Scientist: The target is the beta subunit of a DNA polymerase from Alphaproteobacteria: MIDERNIQQIGTLLAEAIGPSRIILFGSFARGDAREESDLDLLVVEPAVENRVREITRLQQLLRPLRIPVDLLVCSVAEMEERRTYSSGAIYWALQEGRIIHDSLG

The starting binder is a nanobody: QVQLQESGGGLVQAGGSLRLSCAASGSISSIYSMTWYRQAPGKQREWVATMGSYGEKRYASSVEGRFTLSRDNAKNTVYLQMNSLKPEDTAVYYCNLYQRGRHYWGQGTQVTVSS

Structure prediction before any mutation:
């Protein structure tokens, strides 16, 4: 089972590699109902995102040595702020229900 | 502890160029990113550009195409080449590094762009 130490380790590793970011835990681990087979759901907010798919791939490669199953979503600060006007989608619900585990956006 | 030192600021005419340096020293991990911010008088500090840990480069839309990051790994130094400078680029420029749960800041370097 993924524990809080693992979660903090992942958040710190991502933030060190990315720089300015907000990292939000959501899904079952944020709700407290995670099971042994549950993936860790994280939303990564960055000041700018050129290519979302490439960034997810890069960050998943960074996390690979930890052998922890992580599902990543990535959005820009601009996209995060646009979500105030939308009430659906995975990014919206991560922002509403998630727990911030790292925040270095100003 | 990590120490950051910016250099390369100065006074330049609009359309001119400057190159800023951010040199990191101390206990620096092998995985780090380095970020430039700037702050004009009376305004909030604003993100400018980030050199990520694997060399990926990201820029604020206001500077993209004009500013270019590079890195000298041997010196733990990131450079910000600033071309086509505008009066709006006038600010104190700071570099920042996040490592082991802590933010490290340089003292800042003044860039002034005259008309």

How does it sit?

Colleague: Numbering each chain sequentially, binder S33, S53 and R100 hydrogen-bond to the target around E16, A17 and G19. Binder T35 and T50 rest on P20, W47 on P47 and A48, and Y98 on A15, E16 and H102. Both chains have an R58: the binder's pairs with target E46 and E55, while the target's meets binder Y54 and E56. All structures and binding changes here are computed, not measured.

Scientist: Call the best design so far the template. Substitutions are always in the binder, and their contacts are target residues. I31 has no steady contact, and G52 grazes A17. Which binds more strongly, the I31L/G52T variant or the template?

Colleague: The template, by a wide predicted margin. The variant has no reliable pose, and such sparse original contacts don't explain why.

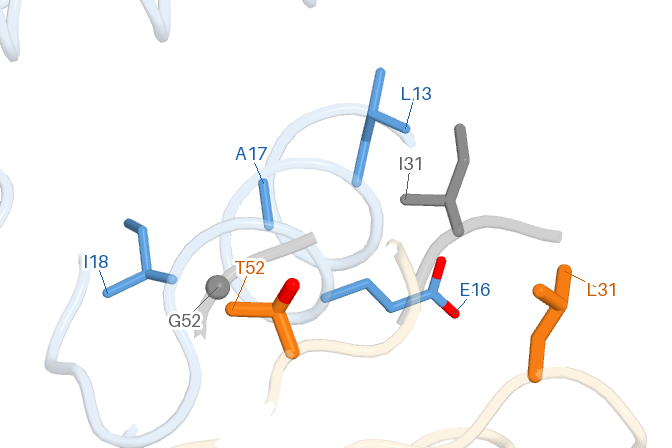
G52T and I31L near target L13, E16, A17 and I18, with old side chains gray, new ones orange and target residues blue. Dashes in these pictures mark polar contacts in a single prediction; a bond that most other predictions lack is treated as absent in the text.

Scientist: Y32 brushes E16. Binder R58 has its two salt bridges and a hydrogen bond to the I18 backbone. Does Y32F/R58P impair binding?

Colleague: Yes, severely, in the prediction, and no dependable pose emerges. Proline cannot make those side-chain bonds and may distort the strand, though Y32F could contribute.

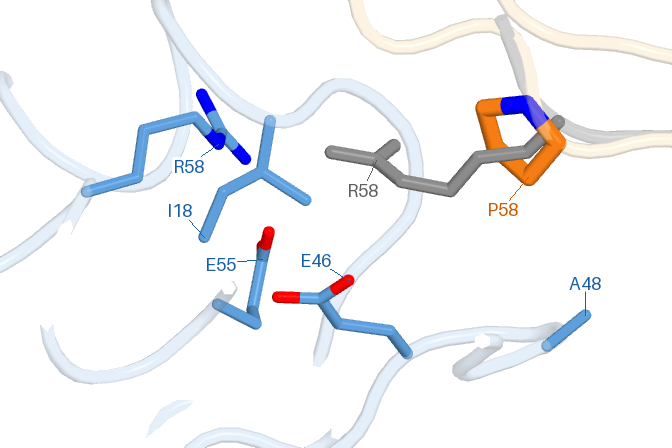
R58P laid onto the template's pose, with target I18, E46, E55 and R58.

Scientist: At G52 by A17, and binder R58 by the glutamates, does G52N/R58K do anything to binding?

Colleague: It is predicted to weaken it greatly, leaving the placement uncertain. Lysine keeps the charge but may not bridge several partners as arginine does, or asparagine may fit poorly at 52.

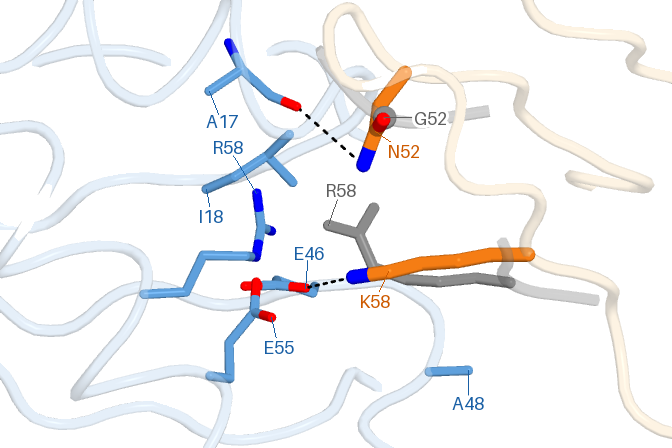
R58K and G52N with target A17, I18, E46 and E55.

Scientist: S53 lies against A17, sharing a backbone hydrogen bond, and Y98 covers A15, E16 and H102. Summarise the consequence of S53N/Y98R.

Colleague: Much reduced predicted binding, with no trustworthy pose. Arginine probably substitutes poorly for a flat packing ring, and asparagine might crowd A17.

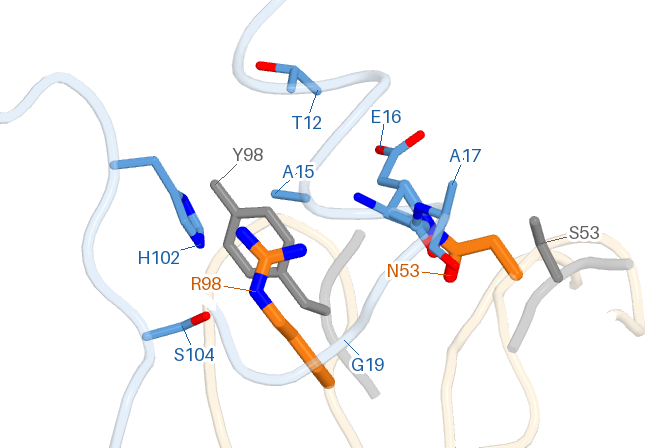
Y98R and S53N with target A15, E16, A17 and H102.

Scientist: G52 skims A17, and Y54 leans on target R58. Does G52F/Y54N undermine what the template does well?

Colleague: Yes, badly, according to the model, which cannot place it confidently. Adding bulk at 52 or removing the ring at 54 could each spoil the fit of CDR2.

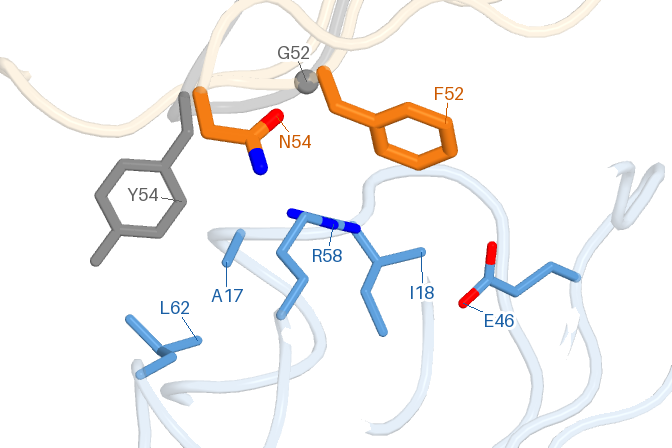
G52F and Y54N with target A17, I18, R58 and L62.

Scientist: Y32 just reaches E16, and G101 just reaches T12. How would binding shift with Y32K/G101D?

Colleague: It is expected to stay about the same, so the template stands. K32 lies against E16 and forms a salt bridge, and D101 hydrogen-bonds to T12. Such polar bonds may only repay the cost of displacing water.

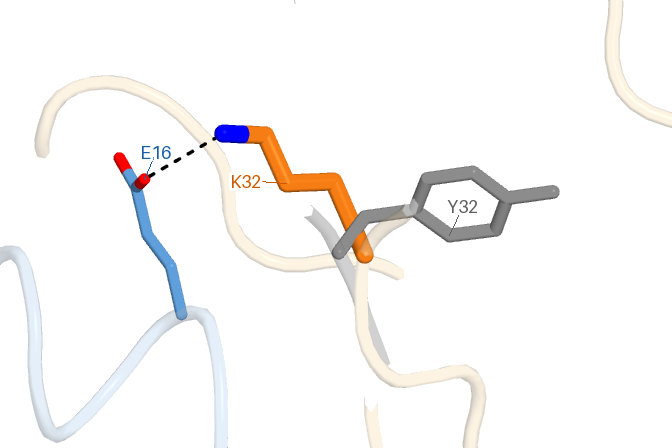
Y32K beside target E16.

Scientist: Back to G52, grazing A17, and Y54, on target R58. How does G52T/Y54F rank against the template?

Colleague: The variant is predicted to bind more strongly and becomes the template. The pose shifts: F54 settles on L13, E16 and A17, while T52 lightly touches E16 through G19. Binder Y98 and H103 gain contact with S104, though S33 and S53 lose some hydrogen bonds. Without its hydroxyl, the ring may suit that largely nonpolar helix surface better. G52T also appeared in a failed variant, so its effect may depend on its company.

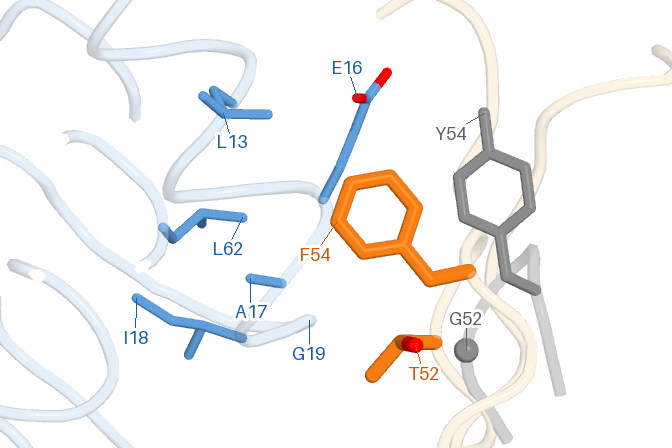
Y54F and G52T, the old binder laid onto the new pose, with target L13, E16, A17, I18 and G19.

Scientist: T50 rests on P20, and binder R58 still holds I18, E46 and E55. Does T50Y/R58I impair binding?

Colleague: No, predicted binding is about equal, and the template stays. In a shifted pose, Y50 spans P20 and P47, while I58 only brushes P47. Binder I31 gains A17 and L62, and S33 a backbone bond to E16. These gains may offset the lost salt bridges, which are evidently dispensable in this setting.

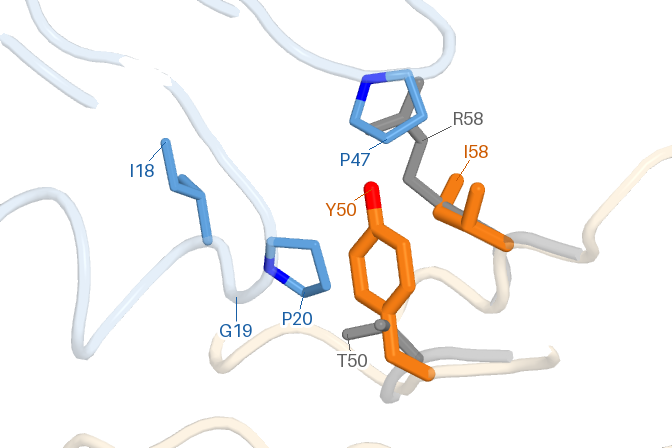
R58I and T50Y, the old binder laid onto the new pose, with target I18, P20 and P47.

Scientist: T52 skims E16 through G19, and Y98 now lies on H102 and S104. Does T52D/Y98D change binding at all?

Colleague: Yes, the prediction is far weaker, without a credible pose. The ring's packing goes, and two new negative charges near an acidic surface are probably unwelcome.

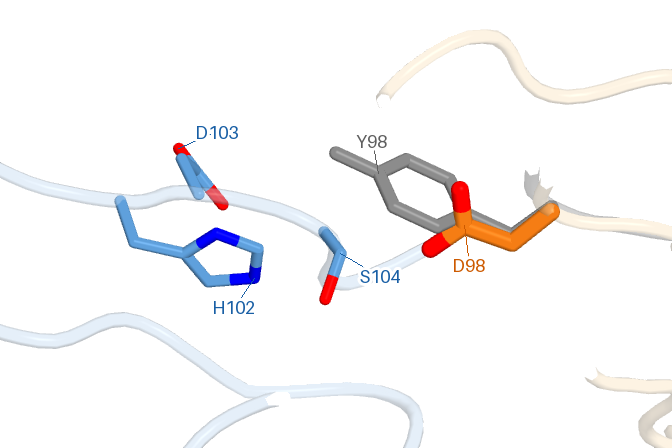
Y98D laid onto the template's pose, with target H102, D103 and S104.

Scientist: F54 covers L13, E16 and A17, and binder R58 bridges the glutamates. What follows from F54I/R58I?

Colleague: A large drop in predicted binding, and no settled pose. R58I was tolerated beside Y50, so either losing the ring at 54 hurts, or I58 needs that tyrosine to compensate.

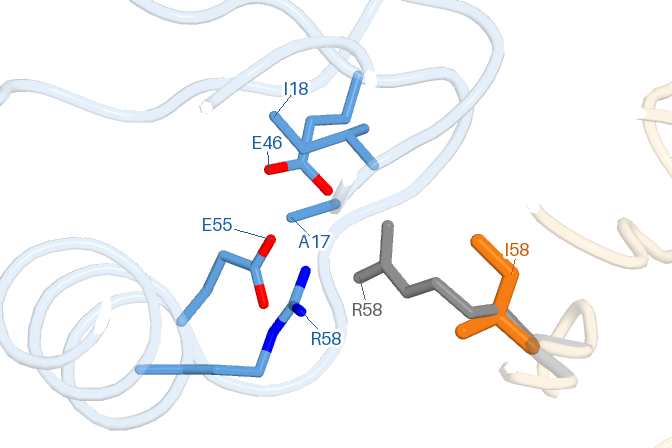
R58I laid onto the template's pose, with target I18, E46, E55 and R58.

Scientist: T50 sits on P20. Binder H103 lies against S104 and hydrogen-bonds to its backbone. Does T50I/H103S undermine the template?

Colleague: Yes, heavily, in the model, and the pose becomes doubtful. Serine may be too short to reach S104. Position 50 accepted tyrosine earlier, so size alone is an unlikely problem, though isoleucine's shape could be.

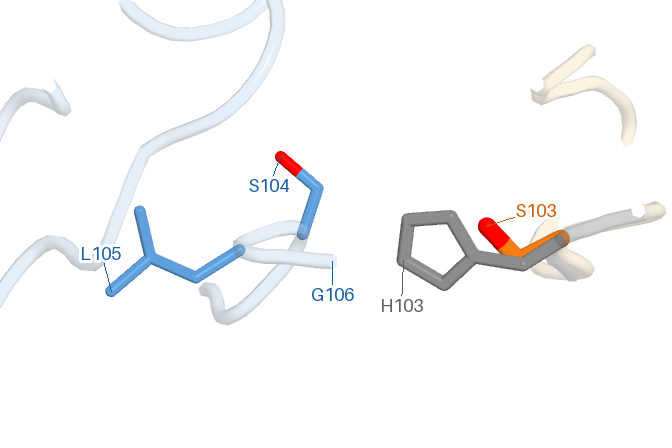
H103S laid onto the template's pose, with target S104, L105 and G106.

Scientist: With T52 lightly touching E16 through G19, and F54 on the helix, how would T52Y/F54N shift binding?

Colleague: It would likely weaken greatly, and no convincing pose appears. As with G52F/Y54N, the ring moves from 54 to 52, suggesting these positions cannot trade roles.

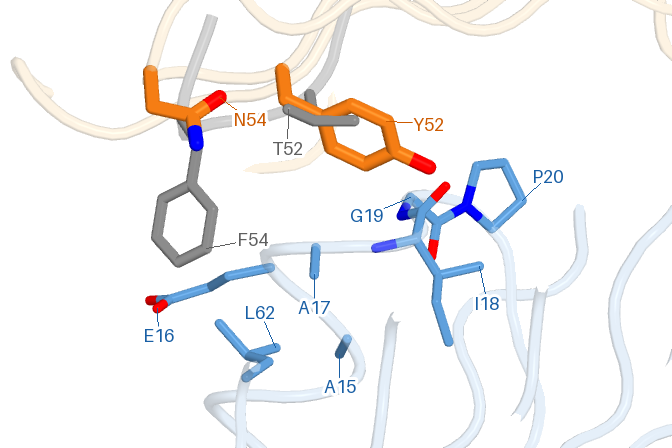
T52Y and F54N laid onto the template's pose, with target E16, A17, I18 and G19.

Scientist: Take F54 on L13, E16 and A17 again, and binder R58 on E46 and E55. Which is stronger, F54L/R58L or the template?

Colleague: The template is predicted to be far stronger, and the variant's placement is unclear. Leucine keeps 54 hydrophobic but lacks a flat face, and it cannot form salt bridges at 58. Either loss could matter.

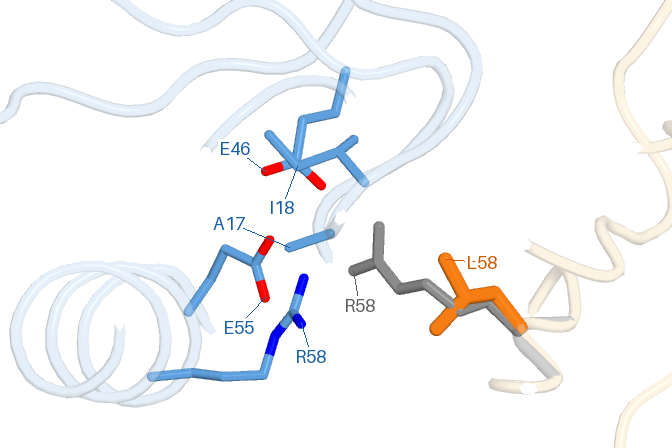
R58L laid onto the template's pose, with target I18, E46, E55 and R58.

Scientist: S53 now only brushes E16, while binder R58 pairs with E46 and E55. Does S53D/R58E impair binding?

Colleague: Yes, the modelled loss is large, with no reliable pose. Both substitutions put negative charge near target glutamates, so repulsion is a plausible cause.

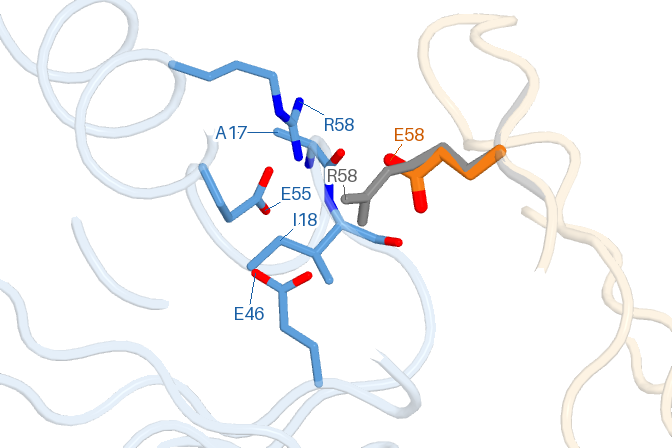
R58E laid onto the template's pose, with target I18, E46, E55 and R58.

Scientist: T52 lies near E16 through G19, and Y98 on H102 and S104. Does T52F/Y98L have any effect?

Colleague: Predicted binding falls sharply, and the model finds no clear placement. Phenylalanine may crowd the end of the helix, while leucine offers less packing surface than tyrosine.

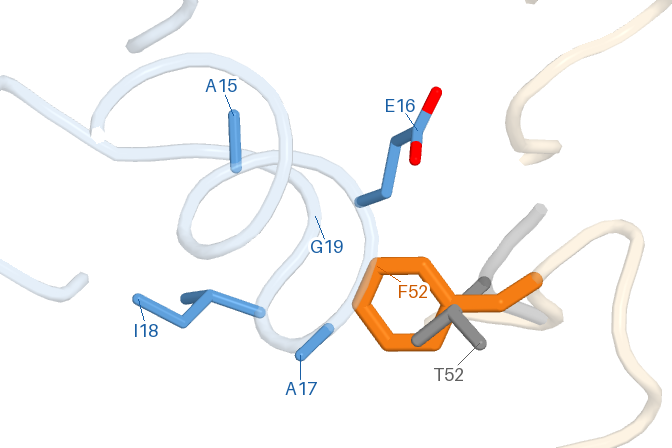
T52F laid onto the template's pose, with target A15 through G19.

Scientist: Pair that substitution, beside the same stretch, with one at binder H103, which holds S104. Summarise T52F/H103D.

Colleague: Greatly reduced predicted binding, again without a dependable pose. Every variant with a ring at 52 has fared badly, which suggests crowding, although aspartate could also break the bond to S104.

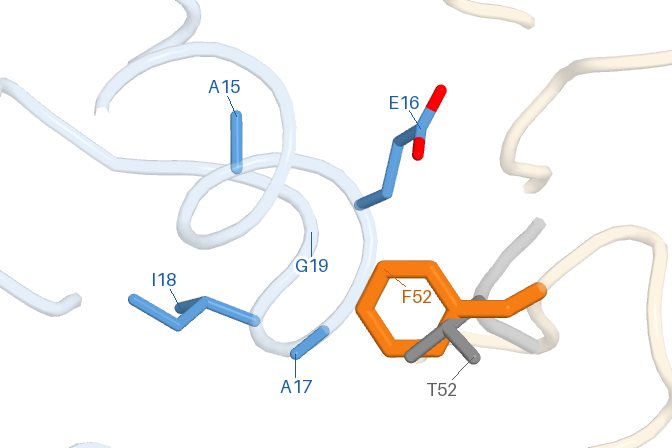
T52F laid onto the template's pose, with target A15 through G19.

Scientist: T35 rests on P20, and S53 grazes E16. Does T35A/S53T undermine the template?

Colleague: Yes, the predicted loss is large, and the pose is uncertain. Alanine may leave a gap over P20, or threonine's extra methyl may disturb CDR2.

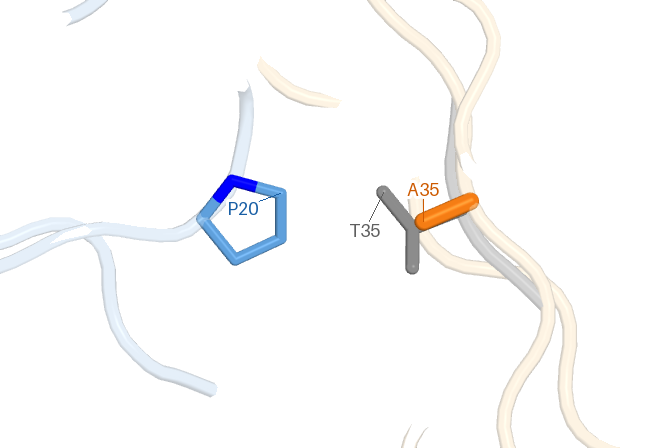
T35A laid onto the template's pose, with target P20.

Scientist: I31 brushes E16, and K57 has no lasting contact. How would binding shift with I31L/K57P?

Colleague: It is predicted to strengthen, making this the template. Neither new residue steadily touches the target, but the pose shifts and S33 regains hydrogen bonds to the E16 and G19 backbones. Binder W47 loses A48, F54 loses E16, and R58 loses I18. The effect is probably indirect, perhaps through proline stiffening CDR2, but neither substitution is isolated.

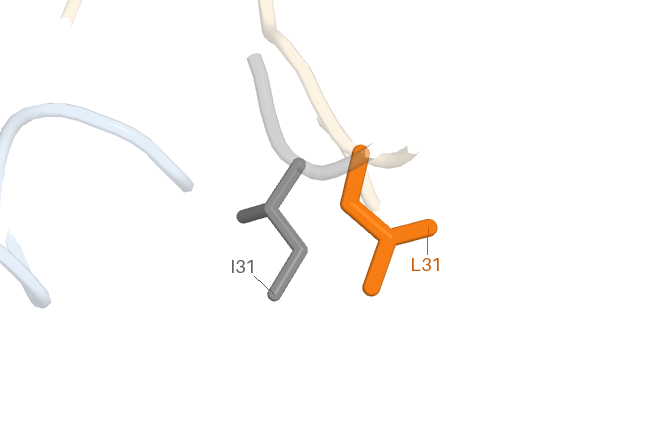
I31L, the old binder laid onto the new pose, with no target residue close enough to draw.

Scientist: Which design is best overall?

Colleague: That one, carrying I31L, G52T, Y54F and K57P: QVQLQESGGGLVQAGGSLRLSCAASGSISSLYSMTWYRQAPGKQREWVATMTSFGEPRYASSVEGRFTLSRDNAKNTVYLQMNSLKPEDTAVYYCNLYQRGRHYWGQGTQVTVSS

It is predicted to bind far better than the start, with moderate confidence in the interface. It even includes I31L and G52T, which fared badly as a pair on their own.

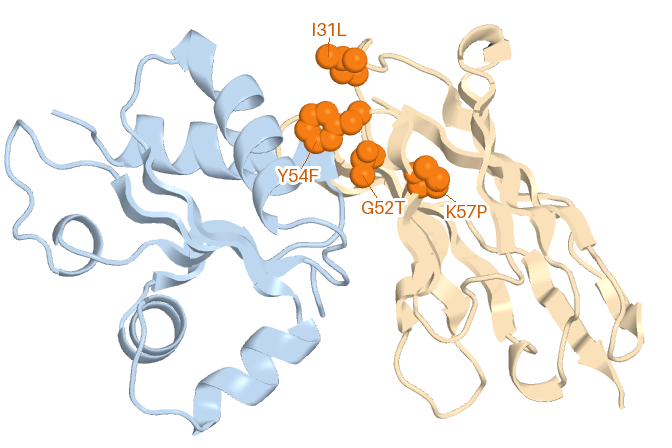
The final complex, target pale blue and binder pale orange, with side chains that differ from the start as orange spheres.

Scientist: So what does this target want from a binder?

Colleague: The predictions favor gripping the end of the helix at target E16 to G19 with hydrogen bonds from binder S33, S53 and R100, while T35 and T50 cover P20 and W47 covers P47. They favor rings on either side: F54, finally against target A17, R58 and L59, and Y98 against T12, A15, E16 and H102. Binder R58 suits E46 and E55, although isoleucine passes alongside Y50, and binder E56 pairs with target R54 and R58.

They also favor small side chains at 52 and 53, and proline at 57 together with leucine at 31. They disfavor rings at 52, non-aromatic residues at 54 or 98, acids at 52, 53, 58 or 98, and trimming T35 or H103. Since every substitution came with a partner, these are patterns across variants, and no single position is settled.